# Minibinder substitutions against a DUF3892 domain-containing protein

The target is a DUF3892 domain-containing protein from a Nitrosopumilales archaeon.

Target sequence: MTNLLITCKQESEGRITHVEVQDAGMQPISQVIAWIDSGHSFYALENYERAIVHKKQHPESKRWFLTTNPDDTNENNLDFLPTCK

Starting binder: QLLSKEQIARLVAILREQMAVMEGSKDPTVKRVYRHFARFIENVEAGREITRYNYLQNLPALKFLLRRARKIGDKELVEATEKAIARLKAIQ

The predicted pose of the binder on its target:
């Protein structure tokens, strides 16, 4: 797998739990993180602009999550993903 | 799917009215959502095709804004954002 598009999200309790990966279907974020760890790349679109998806660990809970803003210097484009149907 | 010119015009009007309520805010989250709407309008003005997907990204942005407005206690922004959400859904 090379550079895969995330098209929509599902949330529970304000957290993304699943995303739809174009041509690979609905995936739990743990699967996407495993793919990132094996060297695959993911991106999301906001108004036609690509943003690379990274994994990040929450500093307090230590839970891994997905973000396009790993260094807190930009915007997290995943906030605006539509909800999957 | 592509939105009609009338649907796009209605959407832009909704977003511009919402942006007027947001303008001048010092809150980083409000400023972030403002930039998202501004970029969307830039794409419309540049003549890009506006799909249903592109337009639907404005709904999560409004919901994100609504959560922030409630958290910071900005009652005017809460009311404006709730109204904008309802108006945007009516286009769909």
């Amino acid at each position: 797998m090379t550079n895969l598009l995330i098209t929509c999200k599902q949330e529970s309790e304000g957290r993304i739990t699943h995303v739809e990966v174009q041509d690979a279907g609905m995936q739990p974020i743990s699967q996407v993180i495993a793919w990132i760890d094996s060297g695959h790349s993911f991106y999301a679109l906001e108004n036609y602009e690509r943003a690379i998806v990274h994994k990040k660990q929450h500093p307090e809970s230590k839970r891994w999550f997905l973000t396009t803003n790993p260094d807190d210097t930009n915007e997290n484009n995943l906030d605006f993903l539509p909800t999957c149907k | 799917q592509l939105l009609s010119k009338e649907q796009i015009a209605r959407l832009v009007a909704i977003l511009r009215e919402q942006m007027a309520v947001m303008e001048g805010s010092k809150d980083p989250t409000v400023k972030r959502v403002y930039r998202h709407f501004a970029r969307f309008i830039e794409n419309v003005e540049a003549g890009r095709e506006i799909t249903r997907y592109n337009y639907l990204q404005n709904l999560p942005a409004l919901k994100f804004l609504l959560r922030r407005a409630r958290k910071i206690g900005d009652k005017e922004l809460v009311e404006a954002t709730e109204k904008a959400i309802a108006r945007l859904k009516a286009i769909q």

All structures and binding outcomes here are computed, and none has been checked by experiment.

## Arg32Asn, Tyr53Ser and Asn54Phe

In the starting binder, the initial working design, Arg32 (helix 2) rests against target Glu75 and Phe80. On helix 3, Tyr53 meets target Pro82 and Asn54 hydrogen-bonds to target Tyr48. Replacing all three is predicted to be severely damaging. The binder cannot be placed reliably, so no single substitution can be blamed.

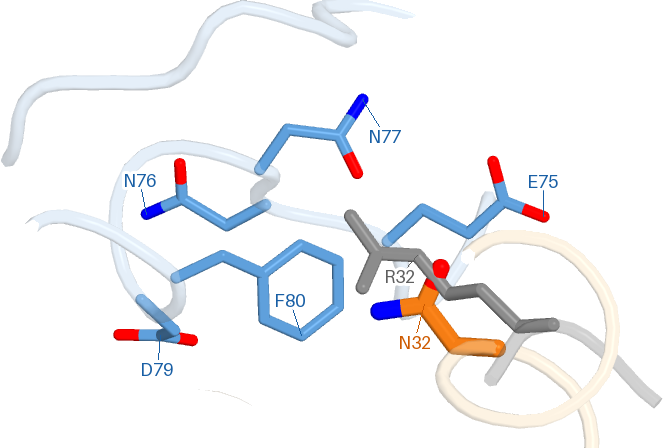
Arg32Asn near target Glu75 and Phe80, with the old side chain gray, the new one orange and target residues blue. In every panel, a dashed line is a polar contact in that particular model; the discussion ignores those that don't recur across predictions.

## Asn43Leu

Binder Asn43, on helix 2, lies against target Tyr48. Leucine is predicted to be tolerated, and the working design stays unchanged. The new side chain touches target Asn47 as well as Tyr48, suggesting that this spot does not require an amide.

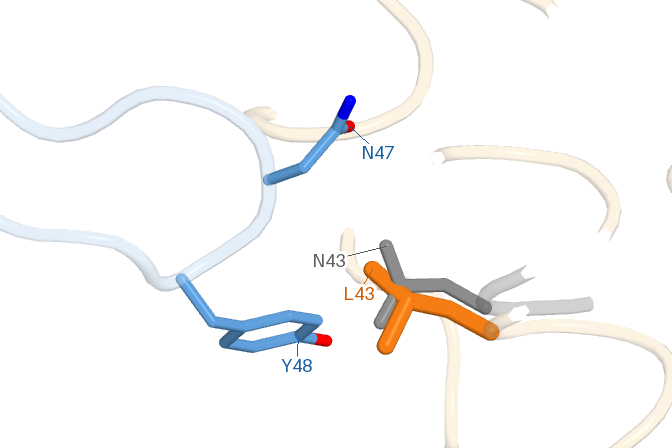
Asn43Leu with target Asn47 and Tyr48.

## Arg32Asn, His36Asn and Arg48Leu

Binder Arg32 and His36 both contact target Phe80, His36 hydrogen-bonds to target Glu46, and the binder's loop residue Arg48 leans on target Tyr48. These substitutions are predicted to diminish binding sharply. No dependable pose emerges, though the short asparagines plausibly leave Phe80 less covered.

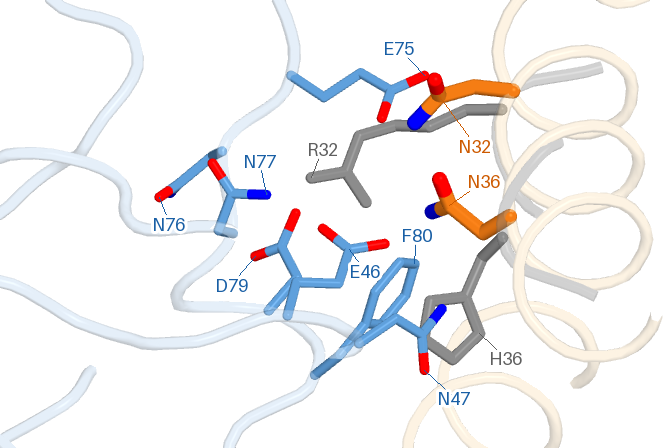
Arg32Asn and His36Asn, overlaid on the earlier pose, near target Glu46, Glu75 and Phe80.

## Arg35Thr, Phe40Gly and Glu49Phe

On binder helix 2, Arg35 has no lasting target contact and Phe40 grazes target Asn47. Binder Glu49 hydrogen-bonds through its backbone to target Tyr48. The combination is predicted to be damaging, and its placement is uncertain. The old contacts explain little, although glycine may destabilize the helix.

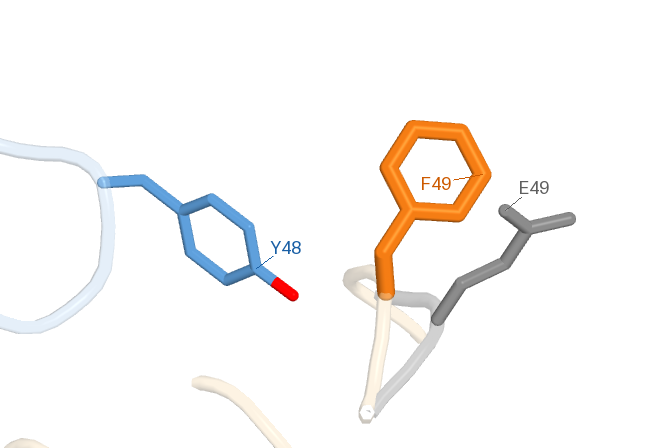
Glu49Phe, overlaid on the earlier pose, beside target Tyr48.

## Glu49Asn

Here only Glu49, the binder loop residue bonded to target Tyr48, changes. Predicted binding stays about level, and the working design stands. Asn49 keeps the hydrogen bond, as expected for one made by the backbone, although binder Asn54 loses its packing against Tyr48.

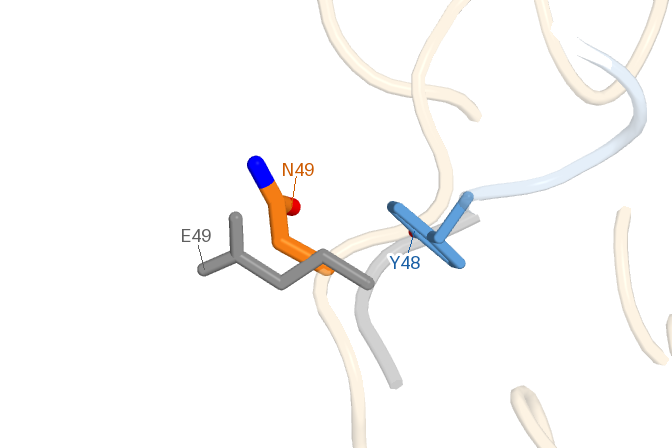
Glu49Asn beside target Tyr48.

## Arg32His, Gln57Ser and Phe64Arg

Binder Arg32 touches target Glu75 and Phe80. On helix 3, Gln57 hydrogen-bonds to the backbone of target Leu45, and Phe64 sits against target Asp79 and Phe80. This design is predicted to diminish binding. It yields no trustworthy pose; serine may be too short to reach Leu45, but any of the substitutions could contribute.

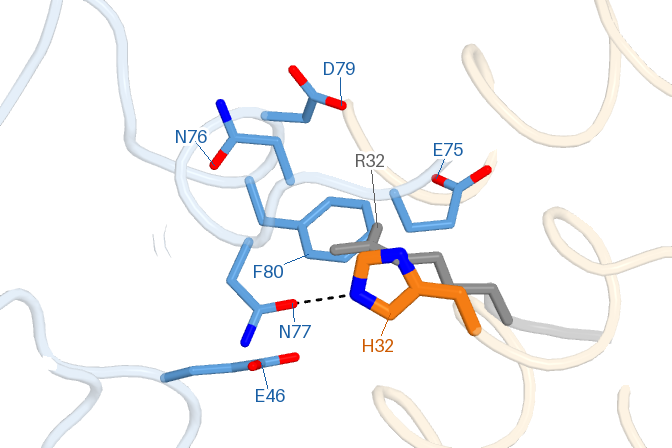
Arg32His near target Glu46, Glu75 and Phe80.

## Gln57Leu

Binder Gln57, with its hydrogen bond to the target Leu45 backbone, now changes alone. Leucine is predicted to be highly damaging. The complex can no longer be modelled with confidence. A leucine side chain cannot hydrogen-bond, so it probably leaves a target backbone group covered but without a partner.

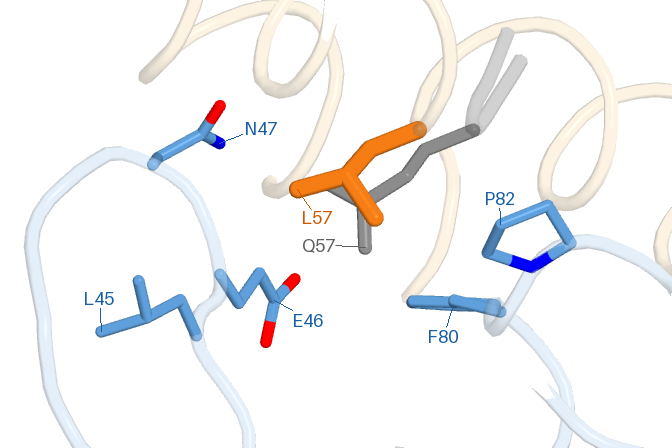
Gln57Leu near target Leu45, Asn47, Phe80 and Pro82.

## Tyr53Phe

Binder Tyr53 lies against target Pro82, and this substitution removes only its hydroxyl. The change is predicted to be tolerated but is not carried forward. Phe53 retains Pro82 and also meets target Leu45. Aromatic rings stack well on proline, so the ring appears to be what counts in this design.

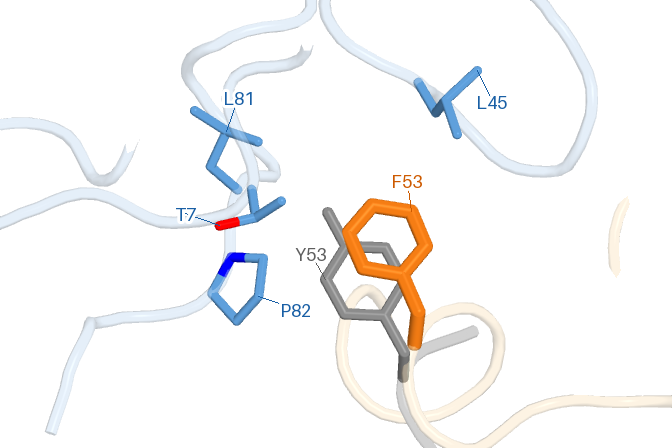
Tyr53Phe with target Thr7, Leu45, Leu81 and Pro82.

## Arg35Tyr, Tyr53Ala and Phe64Tyr

Binder Arg35 has no consistent partner, Tyr53 covers target Pro82, and Phe64 meets target Asp79 and Phe80. Together these substitutions are predicted to be damaging. The binding geometry is unresolved. Losing the ring over Pro82 is one plausible cause, and enlarging residue 64 is another.

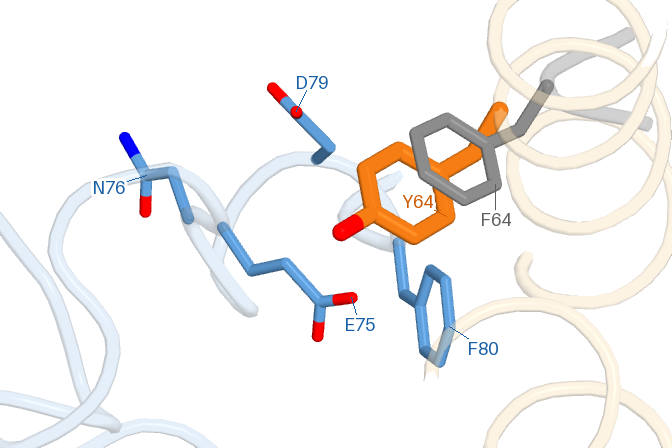
Phe64Tyr near target Asp79 and Phe80.

## Ala61Arg and Phe64Tyr

Binder Ala61 and Phe64 sit a turn apart on helix 3, both against target Phe80. The pair of substitutions is predicted to diminish binding greatly. With no credible pose, crowding is only an inference: arginine needs far more room than alanine, and tyrosine adds bulk nearby.

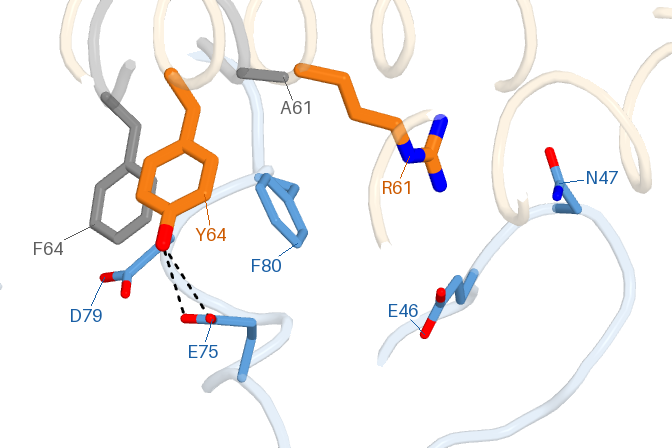
Phe64Tyr and Ala61Arg near target Glu46, Asp79 and Phe80.

## Phe64Leu

Binder Phe64, which touches target Asp79 and Phe80, becomes a smaller, aliphatic residue. This is predicted to boost binding substantially, and the variant becomes the working design. Leu64 keeps only the Asp79 contact, while binder Gln57 gains a hydrogen bond to the target Phe80 backbone and reaches target Pro82. Removing the ring may let helix 3 settle more closely.

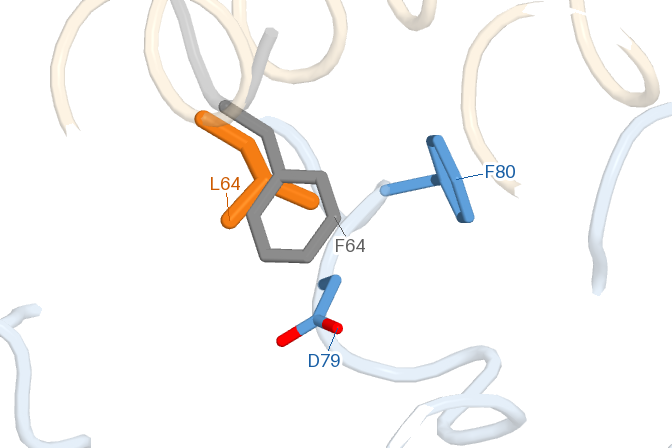
Phe64Leu with target Asp79 and Phe80.

## Arg32Lys, Arg35Glu and Phe40Tyr

In the new working design, binder Arg32 forms salt bridges with target Glu46 and Glu75 and touches Phe80. Binder Arg35 also pairs with Glu75, while Phe40 skims target Asn47. The substitutions are predicted to be very damaging.

Lys32 merely touches Glu75, Glu35 has no regular partner, and Tyr40 remains marginal. Binder His36 and Arg39 gain polar contacts with target Asn47 and Glu46, respectively. These apparently cannot offset the lost salt bridges and an added negative charge near an acidic patch.

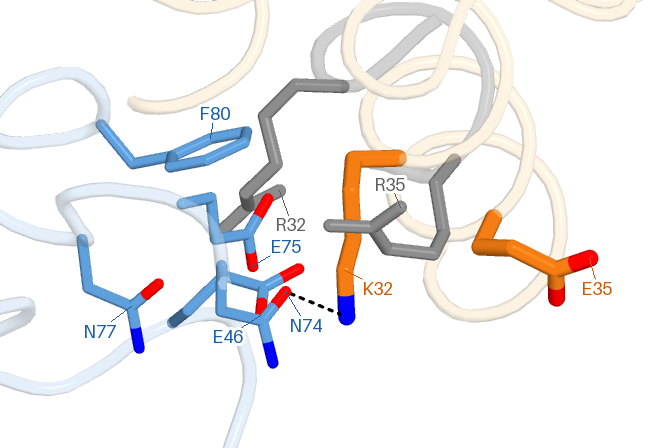
Arg32Lys and Arg35Glu near target Glu46, Glu75 and Phe80.

## Arg67Lys

Binder Arg67, on helix 3, has no persistent target contact at this stage. Lysine preserves its charge, yet is predicted to diminish binding. Lys67 has no steady partner either, so the contacts do not explain the result.

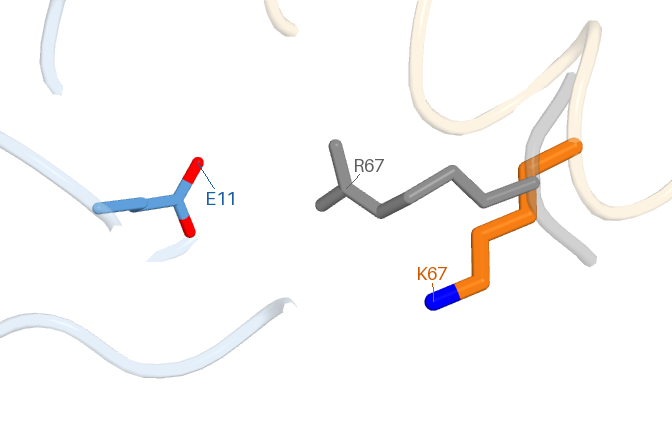
Arg67Lys with target Glu11.

## Arg32Phe and Arg52Tyr

Binder Arg32 pairs with target Glu46 and Glu75 and touches Phe80, while Arg52, on helix 3, has no regular target contact. This design is predicted to be advantageous, and both substitutions enter the working design.

Phe32 spreads across target Glu75, Asn76, Asn77 and Phe80, and Tyr52 makes no lasting contact. Binder Arg39 picks up a salt bridge to Glu46, while Gln57 loses its packing on target Pro82. Broad ring contact may compensate for the lost arginine, but neither substitution is tested alone.

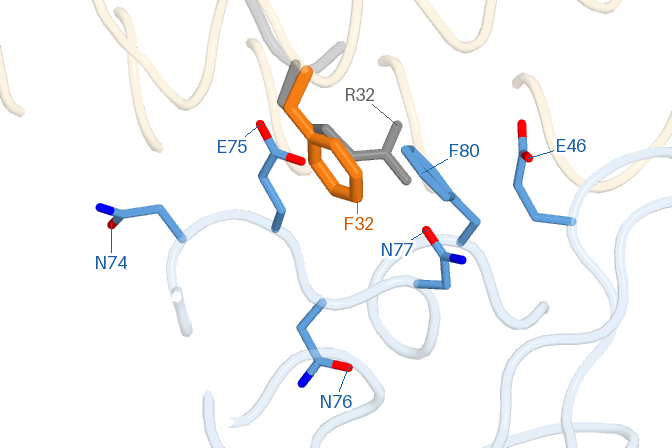
Arg32Phe with target Glu46, Glu75, Asn76, Asn77 and Phe80.

## Phe32Ser and Phe40Ala

Binder Phe32 covers target Glu75, Asn76, Asn77 and Phe80, whereas Phe40 only brushes target Asn47. Shrinking both is predicted to diminish binding drastically. The binder has no convincing placement. Serine probably cannot cover the same surface, and alanine may weaken the binder's own packing.

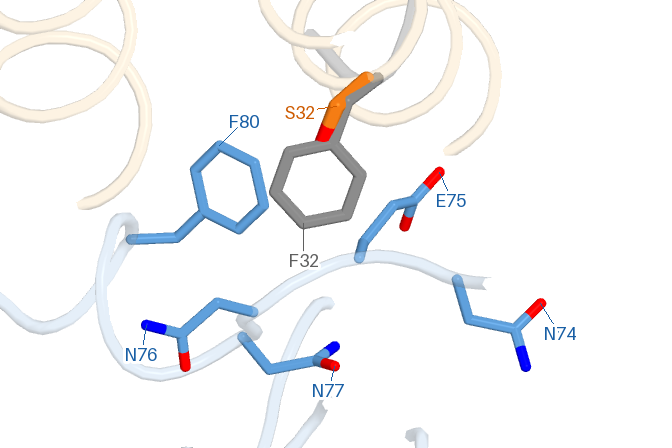
Phe32Ser near target Glu75, Asn76, Asn77 and Phe80.

## Phe32Arg, Asn54His and Pro60Ala

Binder Phe32 lies over the target surface around Glu75 and Phe80. Binder Asn54 hydrogen-bonds to target Tyr48 and the Asn47 backbone, and Pro60 touches target Phe80 and Leu81. The set is predicted to boost binding and is carried into the working design.

Arg32 regains its salt bridges to Glu46 and Glu75, while binder Arg39 lets go of Glu46. His54 rests against Asn47 and Tyr48, and Ala60 keeps the Phe80 contact. Binder Tyr53 now hydrogen-bonds to the target Thr7 backbone, and the binder Pro28 backbone bonds to target Asn74. Removing a proline may relax helix 3, though the credit cannot be divided.

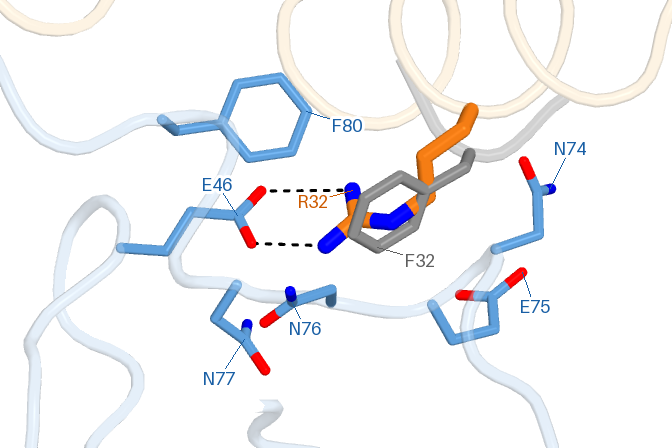
Phe32Arg with target Glu46, Asn74, Glu75 and Phe80.

## Phe40Trp and Leu64Ala

Binder Phe40 is at the fringe of target Asn47, and Leu64 sits against target Asp79. Changing both is predicted to be damaging, so neither substitution is kept. Trp40 meets Asn47 more fully, but Ala64 scarcely reaches Asp79. Binder Pro28 trades its hydrogen bond to target Asn74 for simple contact, and Arg32 gains one to target Asn77. Alanine may be too small here, or tryptophan may shift the binder.

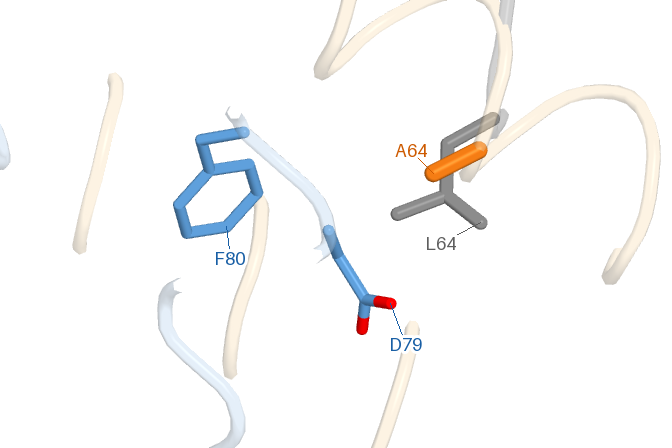
Leu64Ala with target Asp79 and Phe80.

## Arg32Asn, Tyr53Ile and Arg67Tyr

Binder Arg32 pairs with target Glu46 and Glu75, Tyr53 engages target Thr7 and Pro82, and Arg67 now forms a salt bridge with target Glu11. A large loss of binding is predicted.

Asn32 still touches Glu75 and Phe80 but forms no salt bridge, and Ile53 and Tyr67 lack stable contacts. Binder Arg39 pairs with Glu46, but Pro28 loses its bond to target Asn74, and Gln57 its contacts with target Phe80 and Pro82. The interface seems to loosen in several places at once.

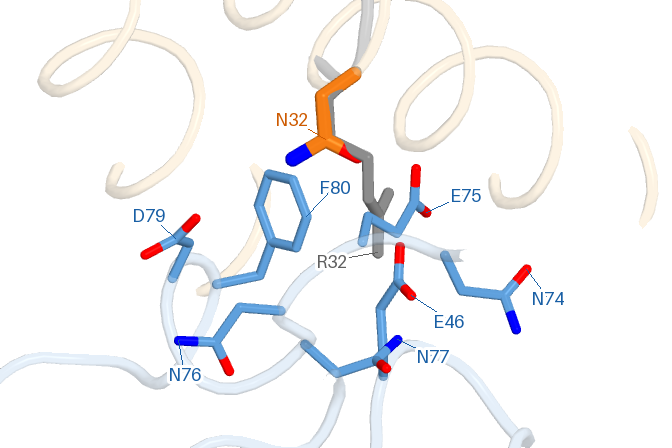
Arg32Asn near target Glu46, Glu75 and Phe80.

## The resulting design and what the target wants

The best design differs from the start by Arg52Tyr, Asn54His, Pro60Ala and Phe64Leu, with Arg32 restored. Its interface is modelled with confidence, and it is predicted to bind far better than the starting binder.

Final sequence: QLLSKEQIARLVAILREQMAVMEGSKDPTVKRVYRHFARFIENVEAGREITYYHYLQNLAALKLLLRRARKIGDKELVEATEKAIARLKAIQ

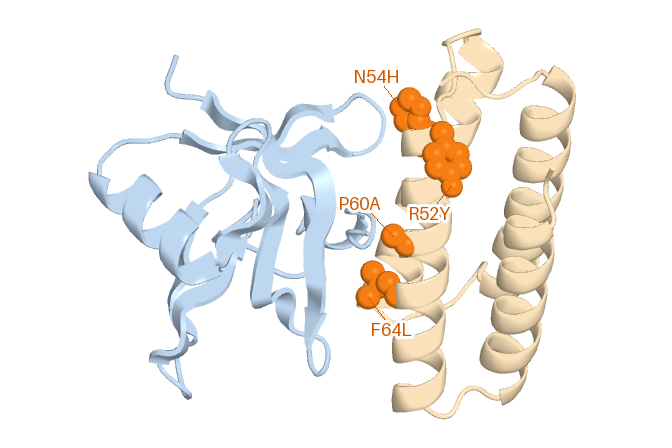
The final complex, with the target pale blue, the binder pale orange and side chains that differ from the start as orange spheres.

The predictions favor a binder that surrounds target Phe80 using Arg32, Val33 and His36 from helix 2 and the small Ala60 and Ala61 from helix 3. The clearest lessons come from single substitutions. Binder position 57 favors glutamine, whose amide can hydrogen-bond to exposed backbone; in the final model it bonds to target Leu45, Asn47 and Phe80. Position 64 favors leucine over phenylalanine beside target Asp79. Position 67, which ends up paired with target Glu11, favors arginine over lysine.

Evidence from combined substitutions is less certain. It favors a large residue at binder position 32, either arginine to pair with target Glu46 and Glu75 or phenylalanine to cover the neighboring surface. It also supports Arg35 near Glu75 and an aromatic ring at position 53 over target Pro82, where tyrosine can additionally bond to Thr7. Around target Tyr48, binder positions 43 and 49 each accept an alternative, and histidine fits at 54.

The predictions argue against leucine at binder position 57 and, more tentatively, against short polar residues at 32, negative charge at 35, bulk at 61 and losing the ring at 53. Every design that replaces binder Phe40 also fares worse, although that substitution is never tested alone.